Nanobody edits against UPF0332 protein TM_1000

The target was UPF0332 protein TM_1000 from Thermotoga maritima.

Target sequence: MNEKEKIIEYWRRRARECLDDAKLLLKNERLHSAVNRIYYALFYQVSALLLAKGLSFSKHSGVLAAFNREFVKTGKVNKELGKFYNRMFEHRKTGDYGELVEFEEENVKDWIRKAEGFLDAIEKLIEDLKRA

Starting nanobody, numbered sequentially along the chain: EVQLVESGGGVVQPGGSLRLSCAASGFTLNDYSMSWVRQAPGKGPEWVSSILARDTLTLYADSVKGRFTISRDNSKNTLYLQMNSLRPEDTALYYCARDDFGGFAVFNVDAIDHSSQGTLVTVSS

Predicted complex (target, then binder):
């Protein structure tokens, strides 16, 4: 397994671990931390997908821009998943100011469910790229 | 406060060995992907090796594969680079770096969020 493939597999694993962490944090009513973990679950999975296409970046905004350009605008990923990633990206930025943002448990629970679907959809794309 | 302090550089002959150390404080080393980066005189930074967060997975640049070994001692919160079979082209300023971007430093050193000041390794006869 070359270095690229090692990193892709590592990021796929980290994505699932982050989502599992978000579920635990939700159970402990740590909503801000849970949202942070949801974002990173998406980020790692998207980063794995982009690297499978030979693309890598130095900034979170670069990953966002490339995901939108290569997968959302082309119809390979539906627009609702693209909007979801954008929303979580903005919540990560807003969460850095912490005390100005309050999240509701019902919304975080819904976002965890959407994140599960997101990871699964991206997983299929990663697998398709590995076979192509 | 996040600090990375490296040591172990020096002058060695071709074929020689050195071990670099990088002591971390202000964070748990195992929670971050960690890298060694080098910069030869007059050149840009070059990624050398990484060890990934919470994992034993190690990665190496083709130029050092089989000669260099990265490792981490979590009990001492210290990163190491064992450099064997050194060549004149390994001459560079070596620094350790923390990557909060999940291993992207492998592809782009601009993904580094904190780094040490560096220790000079000179390989010459």
């Amino acid at each position: 397994m070359n270095e690229k493939e090692k990193i892709i597999e590592y990021w796929r694993r980290r994505a699932r671990e982050c989502l599992d962490d978000a579920k635990l944090l939700l159970k402990n009513e740590r909503l801000h931390s849970a949202v942070n973990r949801i974002y990173y679950a998406l980020f790692y999975q998207v980063s794995a997908l982009l690297l499978a296409k030979g693309l890598s970046f130095s900034k979170h905004s670069g990953v966002l821009a490339a995901f939108n350009r290569e997968f959302v605008k082309t119809g390979k990923v539906n627009k609702e998943l693209g909007k979801f990633y954008n929303r979580m990206f903005e919540h990560r930025k807003t969460g850095d100011y912490g005390e100005l943002v309050e999240f509701e448990e019902e919304n975080v629970k819904d976002w965890i469910r959407k994140a599960e679907g997101f990871l699964d959809a991206i997983e299929k794309l990663i697998e398709d790229l590995k076979r192509a | 406060e996040v600090q990375l302090v490296e040591s172990g550089g020096g002058v060695v002959q071709p074929g020689g060995s050195l071990r670099l150390s990088c002591a971390a404080s202000g964070f748990t080393l195992n929670d971050y992907s960690m890298s060694w980066v080098r910069q030869a005189p007059g050149k840009g930074p070059e990624w050398v090796s990484s060890i990934l967060a919470r994992d034993t997975l190690t990665l190496y640049a083709d130029s050092v594969k089989g000669r260099f070994t990265i490792s981490r001692d979590n009990s001492k919160n210290t990163l190491y680079l064992q450099m064997n079979s050194l060549r004149p082209e390994d001459t560079a300023l070596y620094y350790c770096a923390r990557d909060d971007f999940g291993g992207f430093a492998v592809f782009n050193v601009d993904a580094i969020d904190h780094s040490s000041q560096g220790t000079l390794v000179t390989v010459s006869s």

All structures and binding effects described here were computed, and none was measured.

The first mutant was A111P, at a binder alanine that rested against target S58. It was predicted to bind more weakly, so the starting design remained the incumbent. No reliable bound arrangement emerged. Proline may have restricted the loop's backbone, but there were no contacts to check this against.

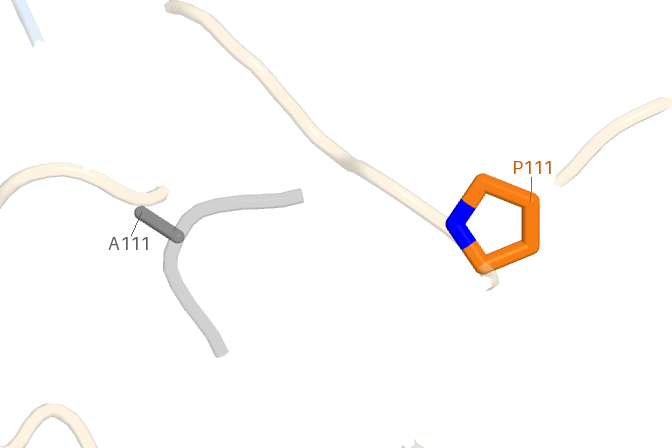
A111P, with the old binder laid onto the new pose, the old side chain gray and the new one orange; target residues, blue in close-ups, were too distant to draw. In every panel, a dashed line is a polar contact in that particular model; the text goes by what most predictions agree on, which may be fewer bonds.

In A53Y+F107H, the old alanine had made a backbone hydrogen bond to target Y10, and the phenylalanine had lain against target K4, I7, L51 and S56. Predicted affinity decreased, and both edits were dropped. The mutant could not be placed with confidence. A polar histidine may have suited the greasy I7 and L51 poorly, though its effect was not separated from the tyrosine's.

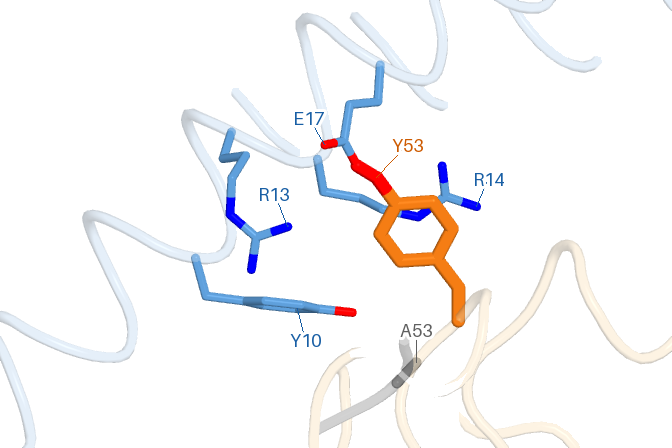
A53Y with target Y10, R13, R14 and E17.

D110G removed an aspartate that only grazed target S58. The mutant was expected to be a slightly stronger binder and became the incumbent. Glycine grazed S58 just as lightly, so the contacts did not explain the gain. Greater loop freedom or the loss of a charge might have contributed.

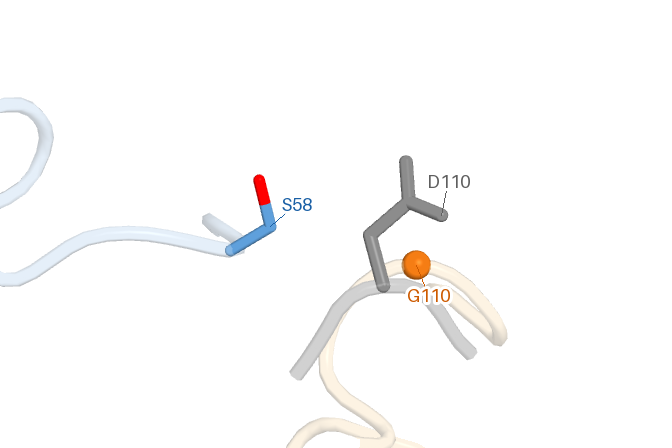
D110G beside target S58.

D55H+F104V replaced an aspartate that leaned on target Y10 and formed a salt bridge with R13, and a phenylalanine that touched target W11, S47 and S56. Predicted affinity was about the same, and the incumbent stayed. Binder H55 lay against target Y10 and R13 and hydrogen-bonded to R13 and E17, while V104 kept only target W11. Binder N108 gained a hydrogen bond to target S58, but binder F101 and F107 lost some packing. The polar gains may have offset those losses.

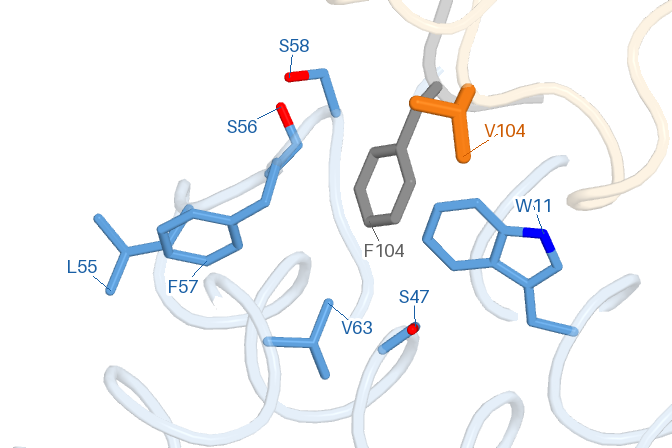
F104V among target W11, S47, S56 and F57.

Next came D55H+L57V+D113E. Binder D55 had engaged target Y10 and R13, L57 had touched target K6, and D113 had no lasting partner on the target. This mutant was predicted to bind more tightly, and all three edits were carried forward. H55 sat against target Y10 and R13 and hydrogen-bonded to E17. V57 only brushed target K6 and R13, E113 remained unengaged, and binder F104 lost target S47. Histidine plausibly suited this mix of aromatic and charged neighbours, but no single edit could be credited.

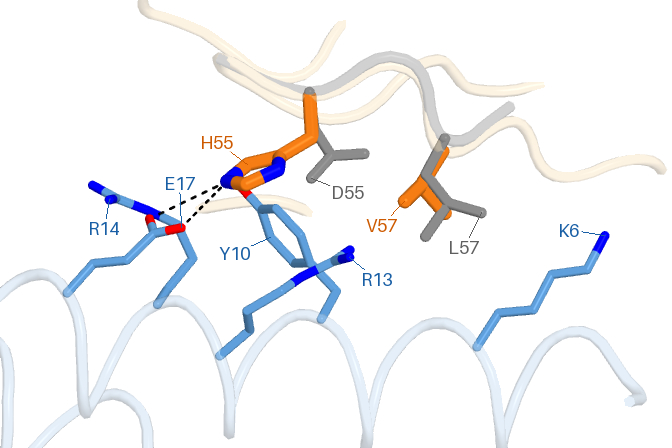
D55H+L57V with target K6, Y10, R13 and E17.

T58Y changed a threonine whose backbone hydrogen-bonded to target K6. Predicted binding hardly moved, and the edit was not kept. Tyrosine preserved the bond, as would be expected for a contact that did not use the side chain. Elsewhere, binder H55 gained a hydrogen bond to target R13 and binder F104 reached target F43 and S47, without evident benefit.

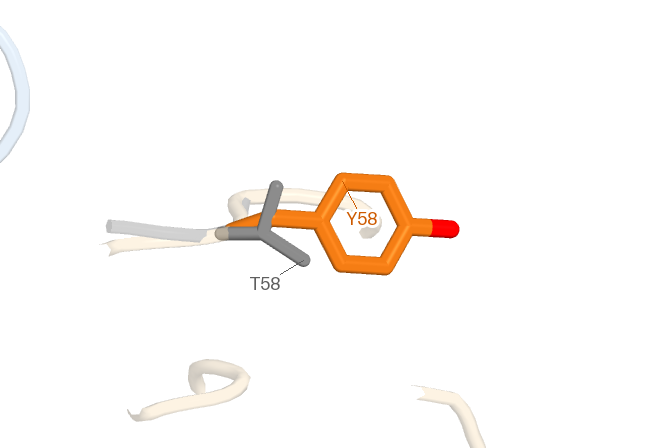
T58Y, with no target residue near enough to draw.

A53W+F101W+F104V altered three contact residues. A53 had bonded through its backbone to target Y10, F101 had nestled among target F43, F57, S58, K59, H60 and V63, and F104 had touched target W11, S56 and F57. The mutant was expected to bind about as well as the incumbent, which was retained. W53 kept the backbone bond and reached target R14. W101 traded target H60 for W11 and a backbone hydrogen bond to Y44. V104 met target I7, W11, L51 and S56, while binder V106 and F107 lost I7, and F107 also lost L51. Packing seemed to have been redistributed more than improved.

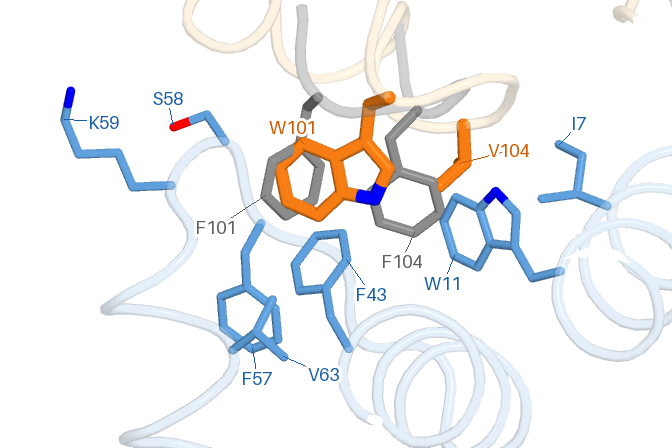
F101W+F104V with target I7, W11, F43, F57 and V63.

F101N put a small polar amide in place of the ring that touched target F43, V63 and the stretch from F57 to H60. Predicted affinity was essentially unchanged, and the edit was set aside. N101 held no steady contact. Binder F104 picked up target F43 and S58, and V57 picked up target K6, though V106 lost target I7. The neighbouring phenylalanine may have partly covered for the missing ring.

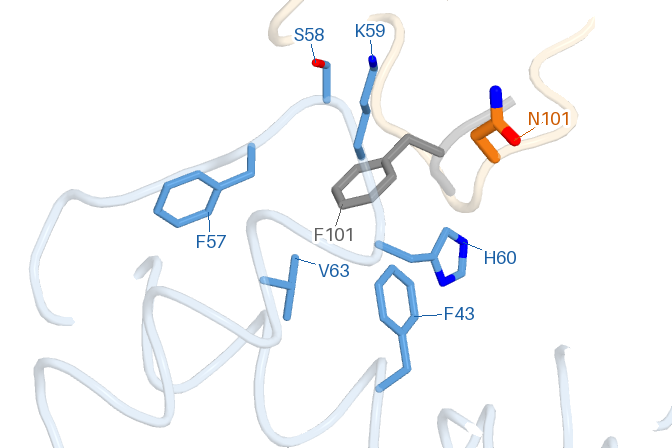
F101N with target F43, F57, S58, K59, H60 and V63.

H55D reverted the histidine that lay against target Y10 and R13 and bonded to E17. The mutant was predicted to bind about equally well, so histidine stayed. Aspartate kept Y10 and restored the salt bridge with R13, and binder R54 no longer sat near the like charge of target R14. Either residue apparently served here, which suggested that D55H alone had not accounted for the earlier gain.

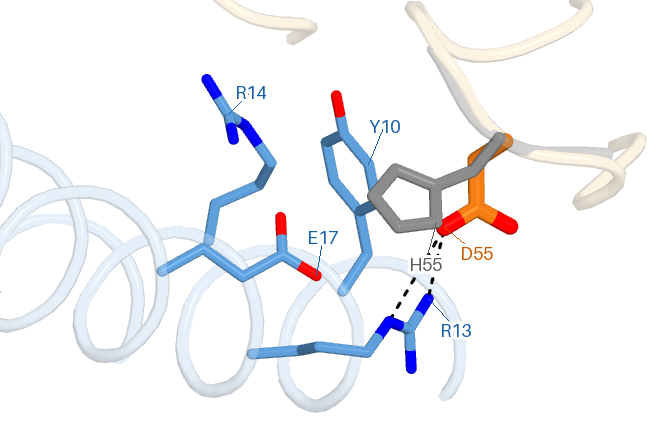
H55D with target Y10, R13, R14 and E17.

H55R+V106I changed the same histidine, along with a valine that rested on target I7. The pair was expected to make a weaker binder and was discarded. R55 kept target Y10 and formed a salt bridge with E17, but it also brought a positive charge close to R13. I106 only skimmed target I7, and binder A53 lost its backbone bond to target Y10. Repulsion may have outweighed the salt bridge, although the bulkier isoleucine could also have been responsible.

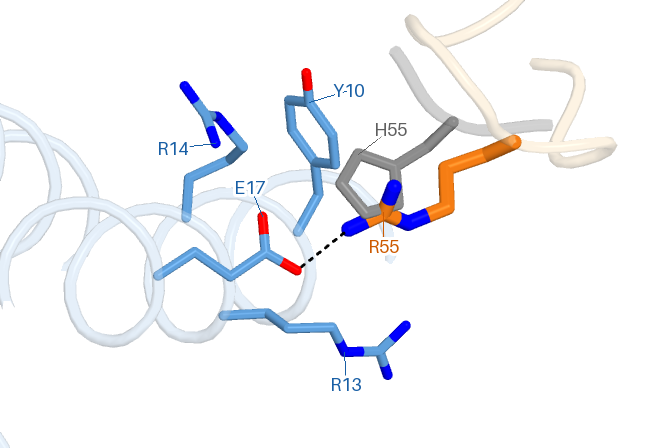
H55R with target Y10, R13, R14 and E17.

F101Y+F104I edited two rings. The first had touched target F43, V63 and F57 through H60, and the second target W11, S56 and F57. There was no clear change in predicted affinity, and neither edit was adopted. Y101 kept only target S58, K59 and H60, I104 kept only target F57, and binder V57 gained target K6. Extensive packing at 101 and 104 appeared to be dispensable.

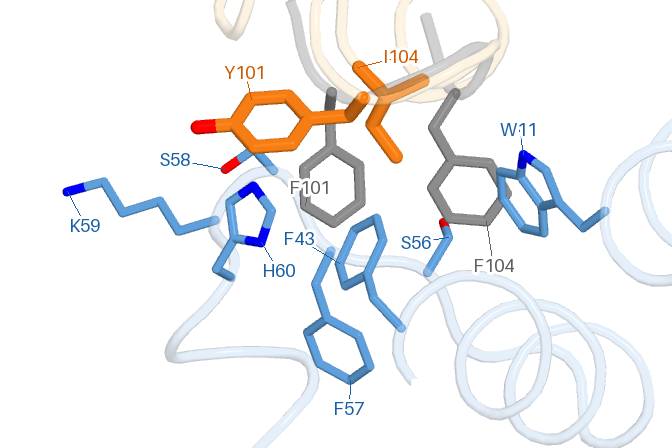
F101Y+F104I with target W11, F43, F57, S58, K59 and H60.

F101H placed a smaller, more polar ring where phenylalanine had met target F43, V63 and F57 through H60. Predicted binding stayed level, and the incumbent stood. H101 made only glancing contact with target F43, S58 and H60. Binder H55 added a hydrogen bond to target R13, and binder F104 gained target F43 and S58, perhaps compensating as it seemed to in F101N.

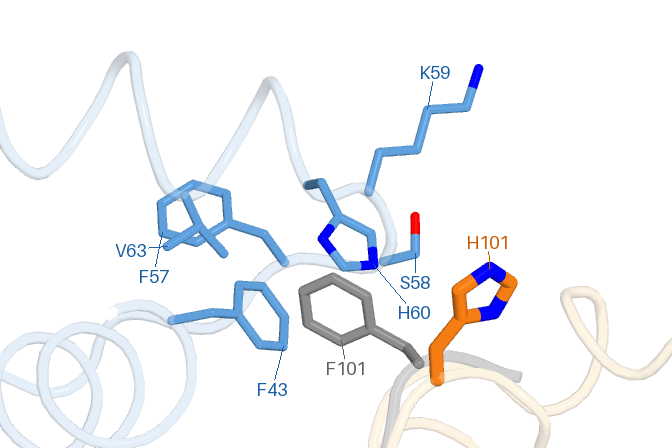
F101H with target F43, F57, S58, K59, H60 and V63.

F104V+A111G shortened a phenylalanine that touched target W11, S56 and F57 and an alanine that touched target S58. Predicted affinity increased, making this the new incumbent. V104 merely brushed target F57, G111 had no persistent contact, and binder H55 gained a hydrogen bond to target R13. These contacts explained little, since that bond had also appeared in neutral mutants. F104V had brought no gain in earlier combinations, so glycine, or the pairing, may have let the loop settle more easily, but neither edit was tested alone.

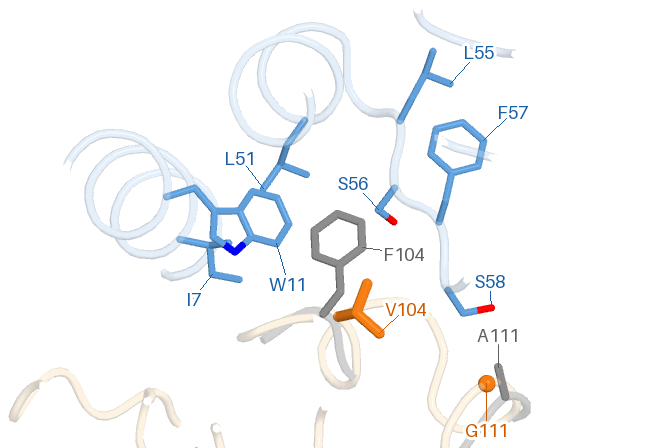
F104V+A111G with target W11, S56, F57 and S58.

In H55D+V104W, the histidine had touched target Y10 and hydrogen-bonded to R13 and E17, while the valine had scarcely reached target F57. The mutant was expected to be neither a stronger nor a weaker binder and was not kept. D55 regained its salt bridge with target R13. W104 spread across target W11, F43, S47, L51, L55, S56 and F57 and hydrogen-bonded to S47, but binder L59 and V106 both lost target I7. Filling one patch may have come at the expense of another.

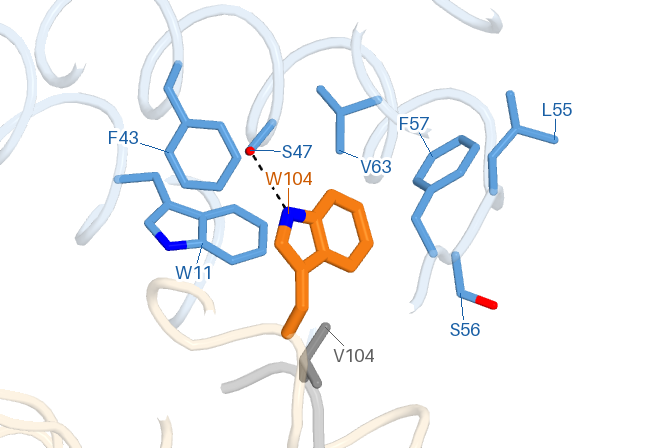
V104W among target W11, F43, S47, L55, S56 and F57.

R54D+F107L replaced an arginine lying near the like charge of target R14 and a phenylalanine seated on target I7, L51 and S56. The mutant was predicted to bind far more weakly and was rejected. It gave no dependable pose. Reversing the charge might have been expected to ease repulsion, which cast suspicion on the loss of the ring, although an unseen role for binder R54 could not be excluded.

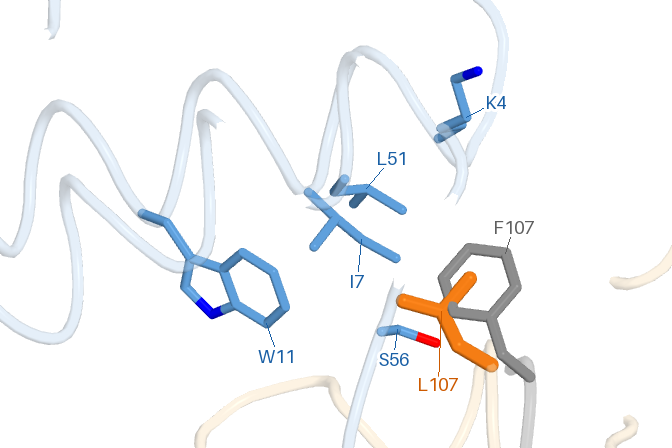
F107L with target K4, I7, W11, L51 and S56.

L59Y+F107W enlarged a leucine that lay along target E3, K6 and I7, and the phenylalanine on target I7, L51 and S56. Predicted affinity decreased, leaving the incumbent in place. The binder shifted on the target, so that Y59 had no stable contact and W107 only grazed target S58. Binder H55 lost its hold on target R13 and E17, and T58 lost its backbone bond to target K6. Binder D31 and Y32 found hydrogen bonds to target R14 and N36, respectively, but D31 also approached the like charge of target D21. One or both larger rings probably fitted poorly around I7.

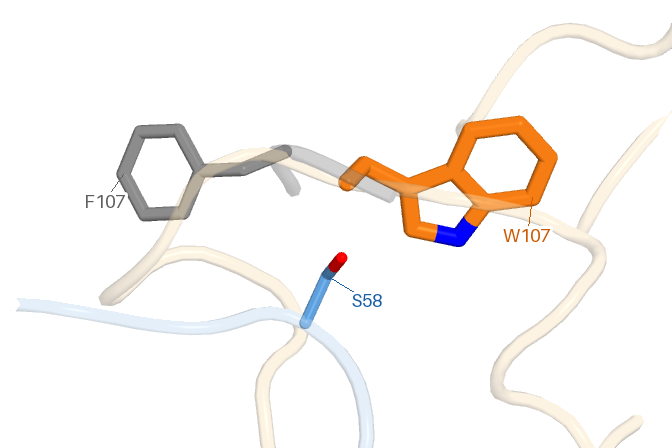
F107W near target S58, with the old binder laid onto the new pose.

N108Q+G111H changed an asparagine that lightly touched target S58 and a glycine with no regular target contact. The mutant was predicted to bind about as tightly as the incumbent and was not adopted. Q108 skimmed target S56, F57 and S58, while H111 lay against S58 and hydrogen-bonded to it. That bond may have done little more than replace one with water.

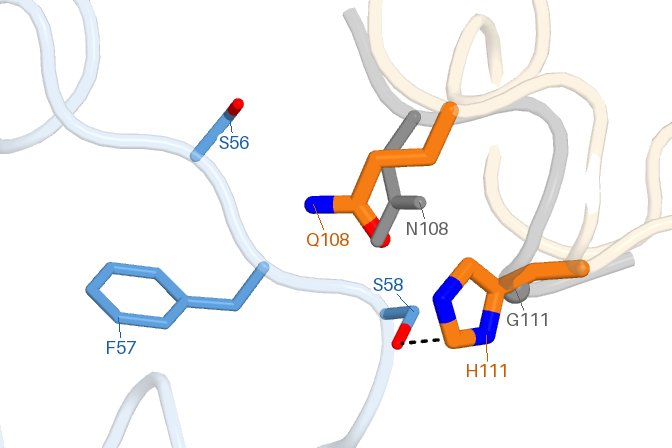
N108Q+G111H with target S56, F57 and S58.

The best design overall carried D55H+L57V+F104V+D110G+A111G+D113E. It was expected to be a far stronger binder than the start, with moderate confidence in its modelled interface.

Final sequence: EVQLVESGGGVVQPGGSLRLSCAASGFTLNDYSMSWVRQAPGKGPEWVSSILARHTVTLYADSVKGRFTISRDNSKNTLYLQMNSLRPEDTALYYCARDDFGGVAVFNVGGIEHSSQGTLVTVSS

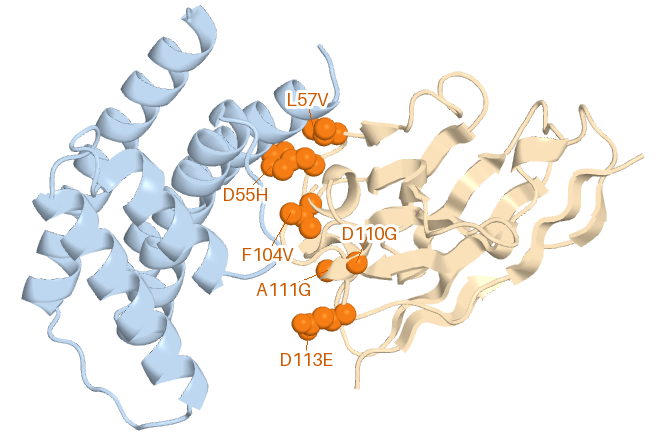
The whole final complex, with the target pale blue, the binder pale orange and the side chains that differ from the start as orange spheres.

The predictions favored a binder that followed the target helix from E3 to E17. Binder L52 rested on target Y10, L59 lay along target E3, K6 and I7, and K65 formed a salt bridge with target E3. Backbone hydrogen bonds joined binder A53 to target Y10, T58 to K6, Y60 to E3, and F101 and G102 to W11. At binder position 55, histidine and aspartate both suited the surface around target Y10 and R13. Arginine there placed like charges together and was part of a mutant with lower predicted affinity.

Around target I7, the predictions favored keeping the hydrophobic binder residues L59, V106 and especially F107, which also covered target L51 and S56. Every mutant that changed one of them was predicted to bind more weakly, although each carried a second edit. Binder positions 101 and 104 were much more forgiving: 101 accepted aromatic or small polar side chains, 104 accepted hydrophobic ones from valine to tryptophan, and extra bulk brought no predicted gain. Near target S58, the predictions favored glycine at binder 110, slightly, and glycine at 111 together with valine at 104. Histidine at 111 was tolerated alongside N108Q, while proline was the residue to avoid there.